# Nanobody design against hydrogenase maturation factor HypA

The target was hydrogenase maturation factor HypA from an Acidobacteriota bacterium.

Target sequence: MEPWIQEFKLHELSIVSSVLDQLDELKKQHEGAVFSKVGLRVGELAGVDVDCLRFGFEAVVKDTHWERLALEIEQVPRRQRCPACSEEFRAENWATTCPKCGETETVVVAGQELEIAYVEVEE

Starting nanobody, numbered sequentially rather than by an antibody scheme: QVQLVESGGGLVQAGGSLRLSCAASGSIRPSDVVGWYRQAPGKQRELVAAITYGGTGLYADSVKGRFTISRDNAKNTVYLQMNSLKPGDTAVYYCNLIRNLLRDSEEYWGQGTQVTVSS

This is the structural model for those sequences.
């Protein structure tokens, strides 16, 4: 079974397509620049399968003017902050209780990212 | 706010052809991903074909070489040309559009169109 043709793989394809559309717009503003790499930040909570994102990227850039563009993905772990004691911690699985004071209602402070972090340009 | 309306379904004998249309109420953007899904009675909905950035068509193995997805930007319509139809292609076919704006995504579905392939 080819994993990138299922419903959630269209989601990843739509992300790649949006990134490339934004790069097309950026390229219009920077005539002559050759974009060599795009870096994405993808949070653990973003609802994105990173392997599917890489496969989708390869499929979408093939036979386009982006075919040589490299993709780098920074995966951002889920982190919480306790509003009671300000402790920040790595939340694993479903465990969101503050390890310092036991507060059960902590807030997400990292892991929801889905963004273009940078673009590299060749000289 | 996109509305999708499928058409072109019907009854056809095995070996025949049908062309499905999915008309969008607004402009289809270059970054929109449009797909065709199908669902037969008692089965899960499955992706059949999709058209992506740059006009690339992607296909499920079961329909490769028989189905072709294409788009007409002037008419805001996506087509699924179905050739060499088999009884196993009998299903309700749904058009799906995914619009991703990073951090936000929108997903739209048509009402479906019935395709019945008789043996």
């Amino acid at each position: 079974m080819e994993p990138w043709i299922q419903e959630f793989k269209l989601h990843e394809l739509s992300i790649v397509s949006s990134v490339l559309d934004q790069l097309d717009e950026l390229k219009k503003q920077h005539e002559g620049a050759v974009f060599s790499k795009v870096g994405l930040r993808v949070g653990e909570l973003a609802g994105v399968d990173v392997d599917c994102l890489r496969f989708g990227f390869e499929a979408v850039v093939k036979d386009t003017h982006w075919e040589r563009l490299a993709l780098e993905i920074e995966q951002v772990p889920r982190r919480q902050r306790c509003p009671a004691c300000s402790e920040e911690f790595r939340a694993e699985n479903w465990a969101t209780t503050c390890p310092k004071c036991g507060e059960t209602e902590t807030v997400v402070v990292a892991g929801q990212e889905l963004e273009i972090a940078y673009v590299e340009v060749e000289e | 706010q996109v509305q999708l309306v499928e058409s072109g379904g019907g009854l056809v004998q095995a070996g025949g052809s049908l062309r499905l249309s999915c008309a969008a109420s607004g402009s289809i953007r270059p970054s929109d991903v449009v797909g065709w899904y199908r669902q037969a009675p008692g089965k899960q909905r499955e992706l059949v074909a999709a058209i992506t950035y740059g006009g690339t068509g992607l296909y499920a193995d079961s329909v490769k070489g028989r189905f072709t997805i294409s788009r007409d930007n002037a008419k805001n319509t996506v087509y699924l040309q179905m050739n060499s139809l088999k009884p196993g292609d009998t299903a309700v076919y749904y058009c799906n559009l995914i619009r991703n704006l990073l951090r936000d995504s929108e997903e739209y579905w048509g009402q479906g169109t019935q395709v019945t392939v008789s043996s």

All structures and effects described here are a model's predictions and have not been verified by experiment.

## Binder loops along the target's L10 to D24 helix

Trial 1 changed the binder's L to V at position 58 and N to Q at position 100, and predicted binding was much weaker. V58 still met target L13. N100 had hydrogen-bonded to target S14 and, through a backbone bond, to S18, whereas the longer Q100 reached H11 and kept only a backbone bond, now to S14. The shorter amide may suit these serines better, though either change could have been responsible.

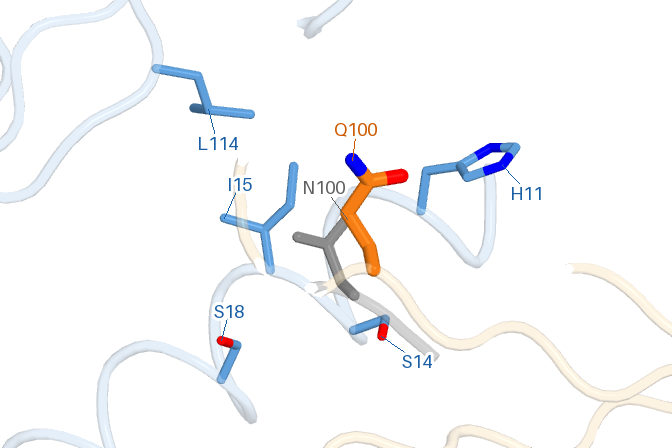
N to Q at binder position 100 near target H11, S14, I15 and S18, with the old side chain gray, the new one orange and target residues blue. In every panel, a dashed line is a polar contact in that particular model; the discussion ignores those that don't recur across predictions.

Trial 2, T to V at position 52 and S to E at position 105, was superior by the score and became the running best. Replacing threonine's hydroxyl with a methyl let V52 touch target V60 as well as L13, a sensible match for two nonpolar side chains. S105 had only grazed target H11, but E105 hydrogen-bonded to it. Binder Y53 also gained a backbone bond to target S17.

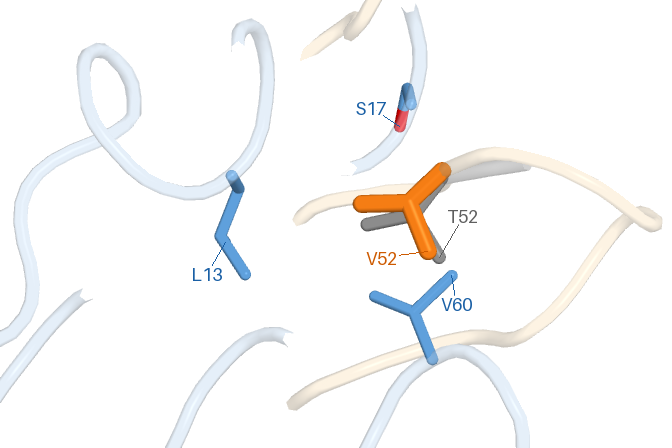
T to V at position 52, with target L13, S17 and V60.

In trial 3, V to Q at position 52 with T to S at position 56 was predicted to impair binding, so neither was kept. Q52 still lay against target L13 and V60, but probably at the cost of placing a polar amide on a greasy patch. S56 lost the threonine's faint contacts with target A59, V60 and K62, and binder Y53 lost its backbone bond to S17.

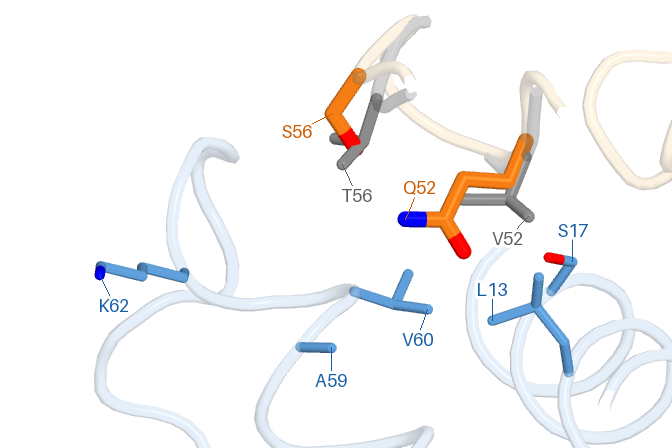
V to Q at position 52 and T to S at position 56, with target L13, A59, V60 and K62.

Trial 4 combined V to T at position 52 with I to G at position 98, greatly underperformed in silico and was discarded. Restoring threonine gave up target V60. I98 had rested on target L10 and S14, and glycine, lacking a side chain, presumably left a hollow there. The neighbouring binder N100 also lost its hydrogen bond to S14.

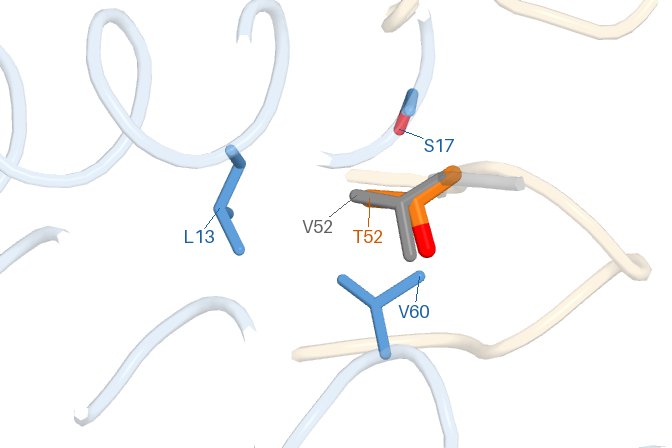
V to T at position 52, with target L13, S17 and V60.

Trial 5, G to D at position 35 and Y to R at position 53, was inferior by the score and was not kept. Y53 had spread over target L20, V60 and W66 and hydrogen-bonded to D24 and W66. R53 formed salt bridges with target D21 and D24 but abandoned W66. D35, like the glycine, hardly reached target L10, and its charge may have been unwelcome beside that leucine, which binder Y37 no longer touched.

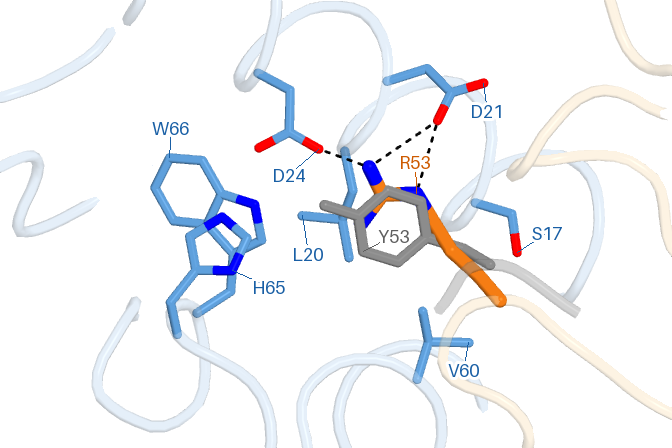
Y to R at position 53, with target L20, D21, D24, V60 and W66.

Trial 6 changed R to P at position 29 and L to N at position 101. It was expected to be a stronger binder and became the running best. Position 29 made no lasting target contact either way, although proline may have stiffened CDR1. L101 had only brushed target S18, while N101 made a backbone hydrogen bond to Q22. Framework Y37 also gained a bond to the backbone of target L10.

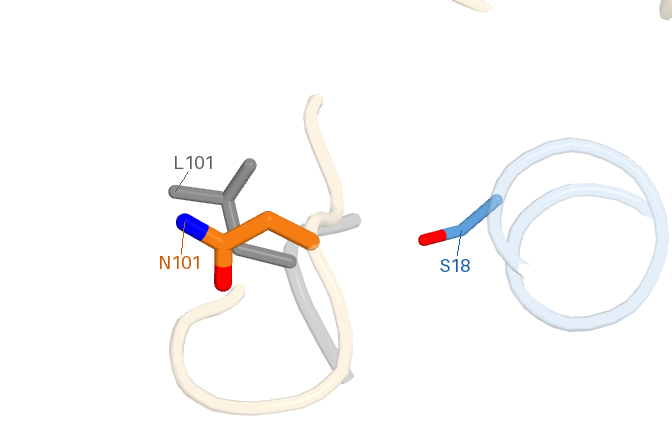
L to N at position 101, with target S18.

## The target's nonpolar patches and their edges

With L to K at position 58 and Y to L at position 59, trial 7 had weaker predicted binding and was dropped. L58 had nestled against target F8, L13 and A59. Lysine traded that for a hydrogen bond to the A59 backbone, probably a poor exchange on so hydrophobic a surface. L59 lost the tyrosine's marginal contact with target F8.

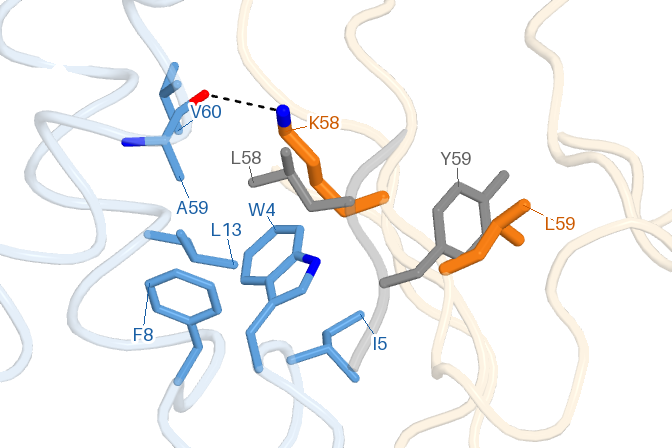
L to K at position 58 and Y to L at position 59, with target F8, L13, A59 and V60.

Trial 8, I to L at position 98 and L to T at position 102, was far inferior by the score and was rejected. L98 kept target L10 and S14 but lost H11. L102 had sat among target I15, S18, V19, L114 and I116, a largely nonpolar site between the helix and a strand. The smaller, more polar T102 made no persistent contact, and binder N101 lost its bond to Q22.

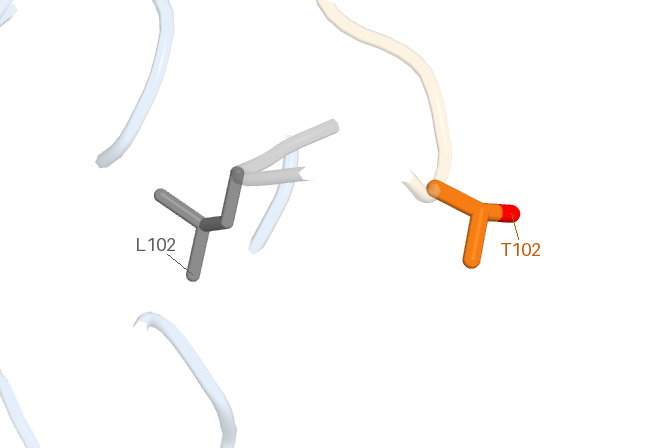
L to T at position 102, with the old binder laid onto the new pose and no target residue close enough to be drawn.

Trial 9 changed V to F at position 34 and Y to M at position 59, underperformed in silico and was set aside. Before and after, position 34 only skimmed target L10 and position 59 only skimmed F8. Binder Y37 and L47, however, lost their hydrogen bond and packing, respectively, with L10. The bulky phenylalanine may have disturbed the nanobody's own core.

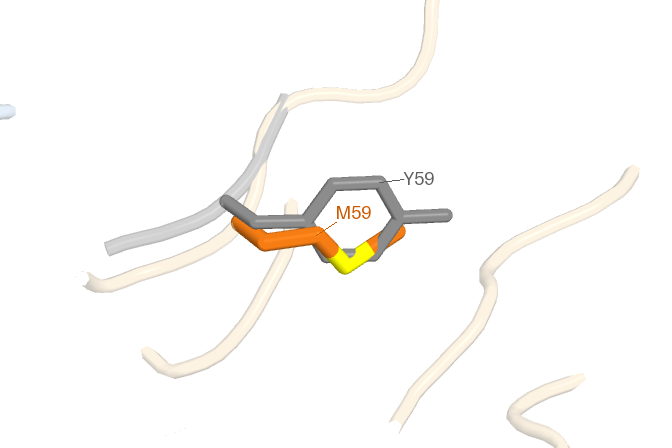
Y to M at position 59, with no target residue close enough to be drawn.

In trial 10, V to I at position 52 and E to S at position 105 were together predicted to impair binding, and the running best stood. I52 kept target V60 but lost L13, suggesting that this spot selects for size as well as hydrophobicity. The short S105 could not keep the glutamate's hydrogen bond to target H11.

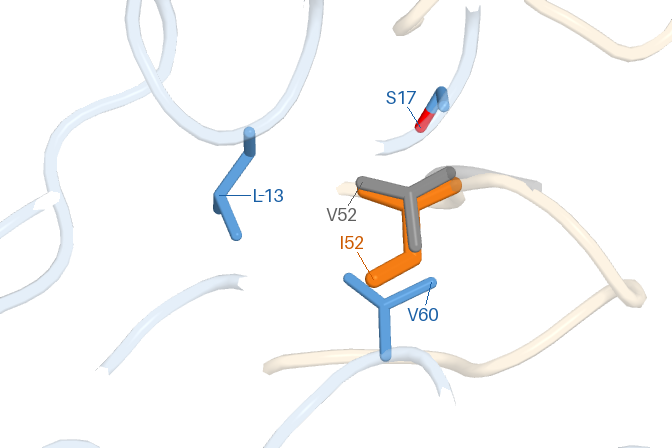
V to I at position 52, with target L13, S17 and V60.

Trial 11, Y to S at position 53 and I to F at position 98, left predicted binding about the same and was not carried forward. S53 replaced the tyrosine's broad footprint, including target L20, V60 and W66, with a hydrogen bond to D21. F98 covered target L10, H11 and S14, as isoleucine had. The larger ring may have offset the loss, but the contacts do not explain the even result.

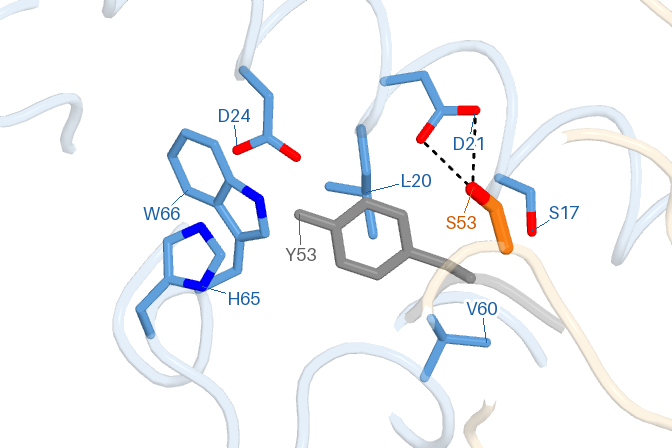
Y to S at position 53, with target L20, D21, D24, V60 and W66.

Trial 12 changed N to Y at position 101 and L to I at position 102. It was expected to be a weaker binder and was not adopted. Y101 lost the backbone bond to target Q22 and only grazed S18. I102 held target S18, V19 and L114 but missed I15 and I116, perhaps because isoleucine branches closer to the backbone than leucine does.

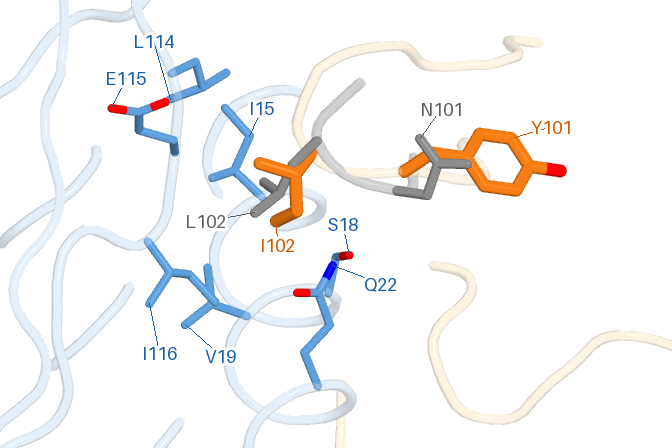
L to I at position 102 and N to Y at position 101, with target I15, S18, V19, Q22, L114 and I116.

Predicted binding was much weaker in trial 13, L to F at position 58 with L to N at position 102, so both were discarded. F58 kept target L13 and A59 and exchanged F8 for V60. The polar N102 withdrew from the leucine's nonpolar site, only brushing target Q22 and L114. That looks the likelier cause, and new contacts between binder R103 and target Q112 did not make up the loss.

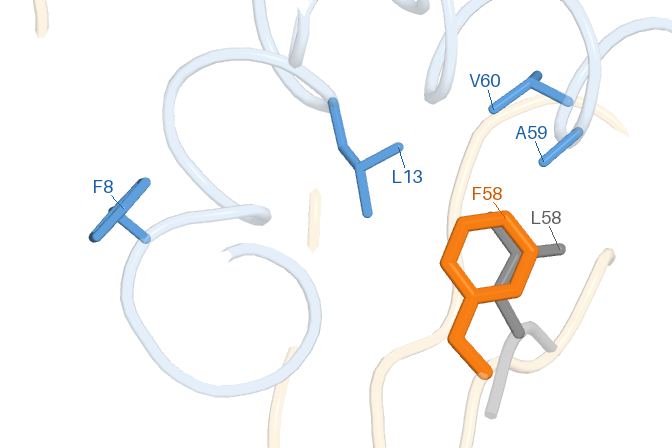
L to F at position 58, with target F8, L13, A59 and V60.

## Binder positions around target L10 and the CDR3 contacts

Trial 14, V to T at position 34 and G to T at position 57, outperformed the running best in silico and replaced it. T34 was as marginal to target L10 as valine had been, and position 57 stayed off the target. The contacts offer no explanation, though an effect on the binder's own conformation is possible.

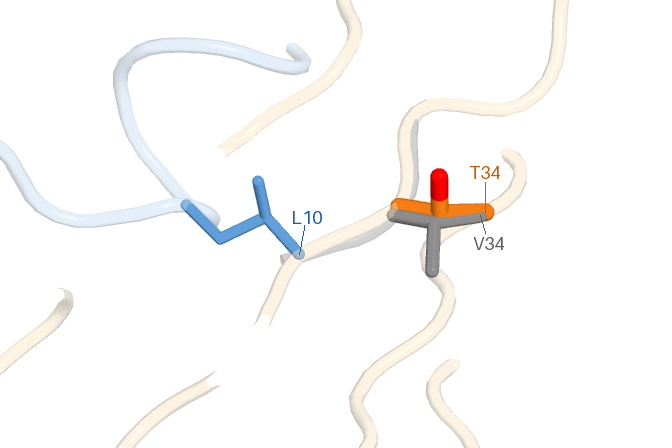
V to T at position 34, with target L10.

Trial 15 paired I to L at position 98 with N to H at position 101, was predicted to impair binding greatly and was dropped. L98 again lost target H11, and H101, like tyrosine before it, lost the backbone bond to Q22. The whole pose shifted, taking framework L47 off target F8 and K9 and breaking the bond from binder Y37 to the L10 backbone.

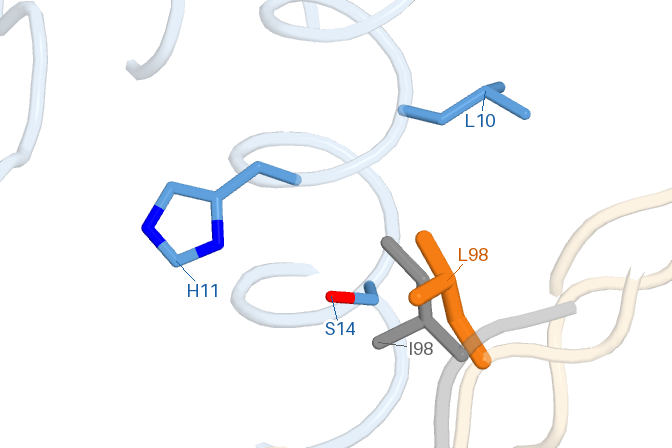
I to L at position 98, with target L10, H11 and S14.

Trial 16, N to M at position 96 and L to F at position 102, was far inferior by the score and was not kept. M96 lay against target L10, as asparagine had. F102 added target Q22 and E115 but lost I15, while binder N100 and N101 lost their backbone bonds to S18 and Q22. The ring may have been too large to sit there without displacing the loop.

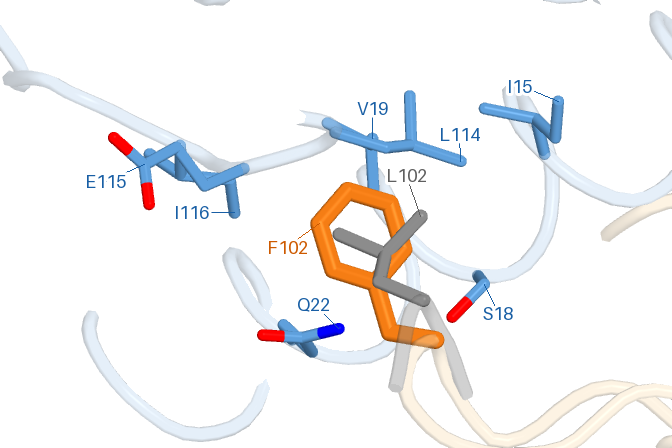
L to F at position 102, with target I15, V19, Q22, L114, E115 and I116.

## The resulting interface

The best design overall came from trial 14 and carried P29, T34, V52, T57, N101 and E105. Its predicted binding was much stronger than that of the starting nanobody, and its interface was modelled with confidence.

Final sequence: QVQLVESGGGLVQAGGSLRLSCAASGSIPPSDVTGWYRQAPGKQRELVAAIVYGGTTLYADSVKGRFTISRDNAKNTVYLQMNSLKPGDTAVYYCNLIRNNLRDEEEYWGQGTQVTVSS

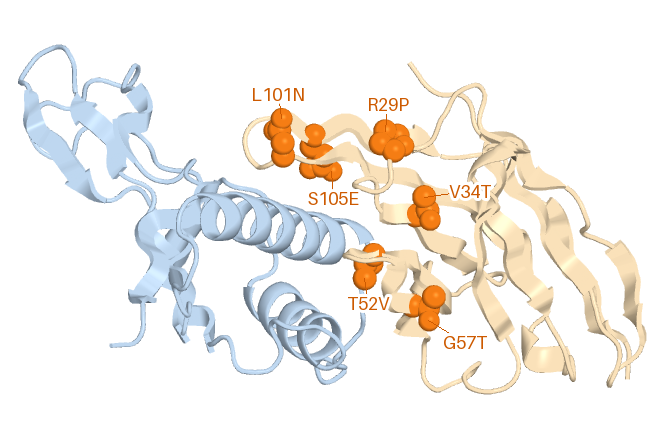
The whole final complex, with the target pale blue, the binder pale orange and the side chains that differ from the start as orange spheres.

## What the target wants from a binder

Changes were always tested in pairs, so preferences at single positions are inferences. The predictions favor closely fitted nonpolar side chains: binder L102 between target I15, V19, L114 and I116, V52 against target L13 and V60, and L58 against target F8 and L13. Binder position 98 appears to need a hydrophobic residue that reaches target H11 as well as L10 and S14, as isoleucine and phenylalanine did. Binder Y53 covered target L20, V60 and W66, although its loss was tolerated alongside F98.

The favored polar contacts run along the target helix, from binder Y37 to the L10 backbone, E105 to H11, N100 to S14 and S18, and N101 to Q22. The predictions argue against polar or charged residues at binder positions 52, 58 and 102, glycine or leucine at 98, and rings at 101. Extra bulk also deserves caution, since neither isoleucine at 52 nor phenylalanine at 102 appeared in a design that improved predicted binding.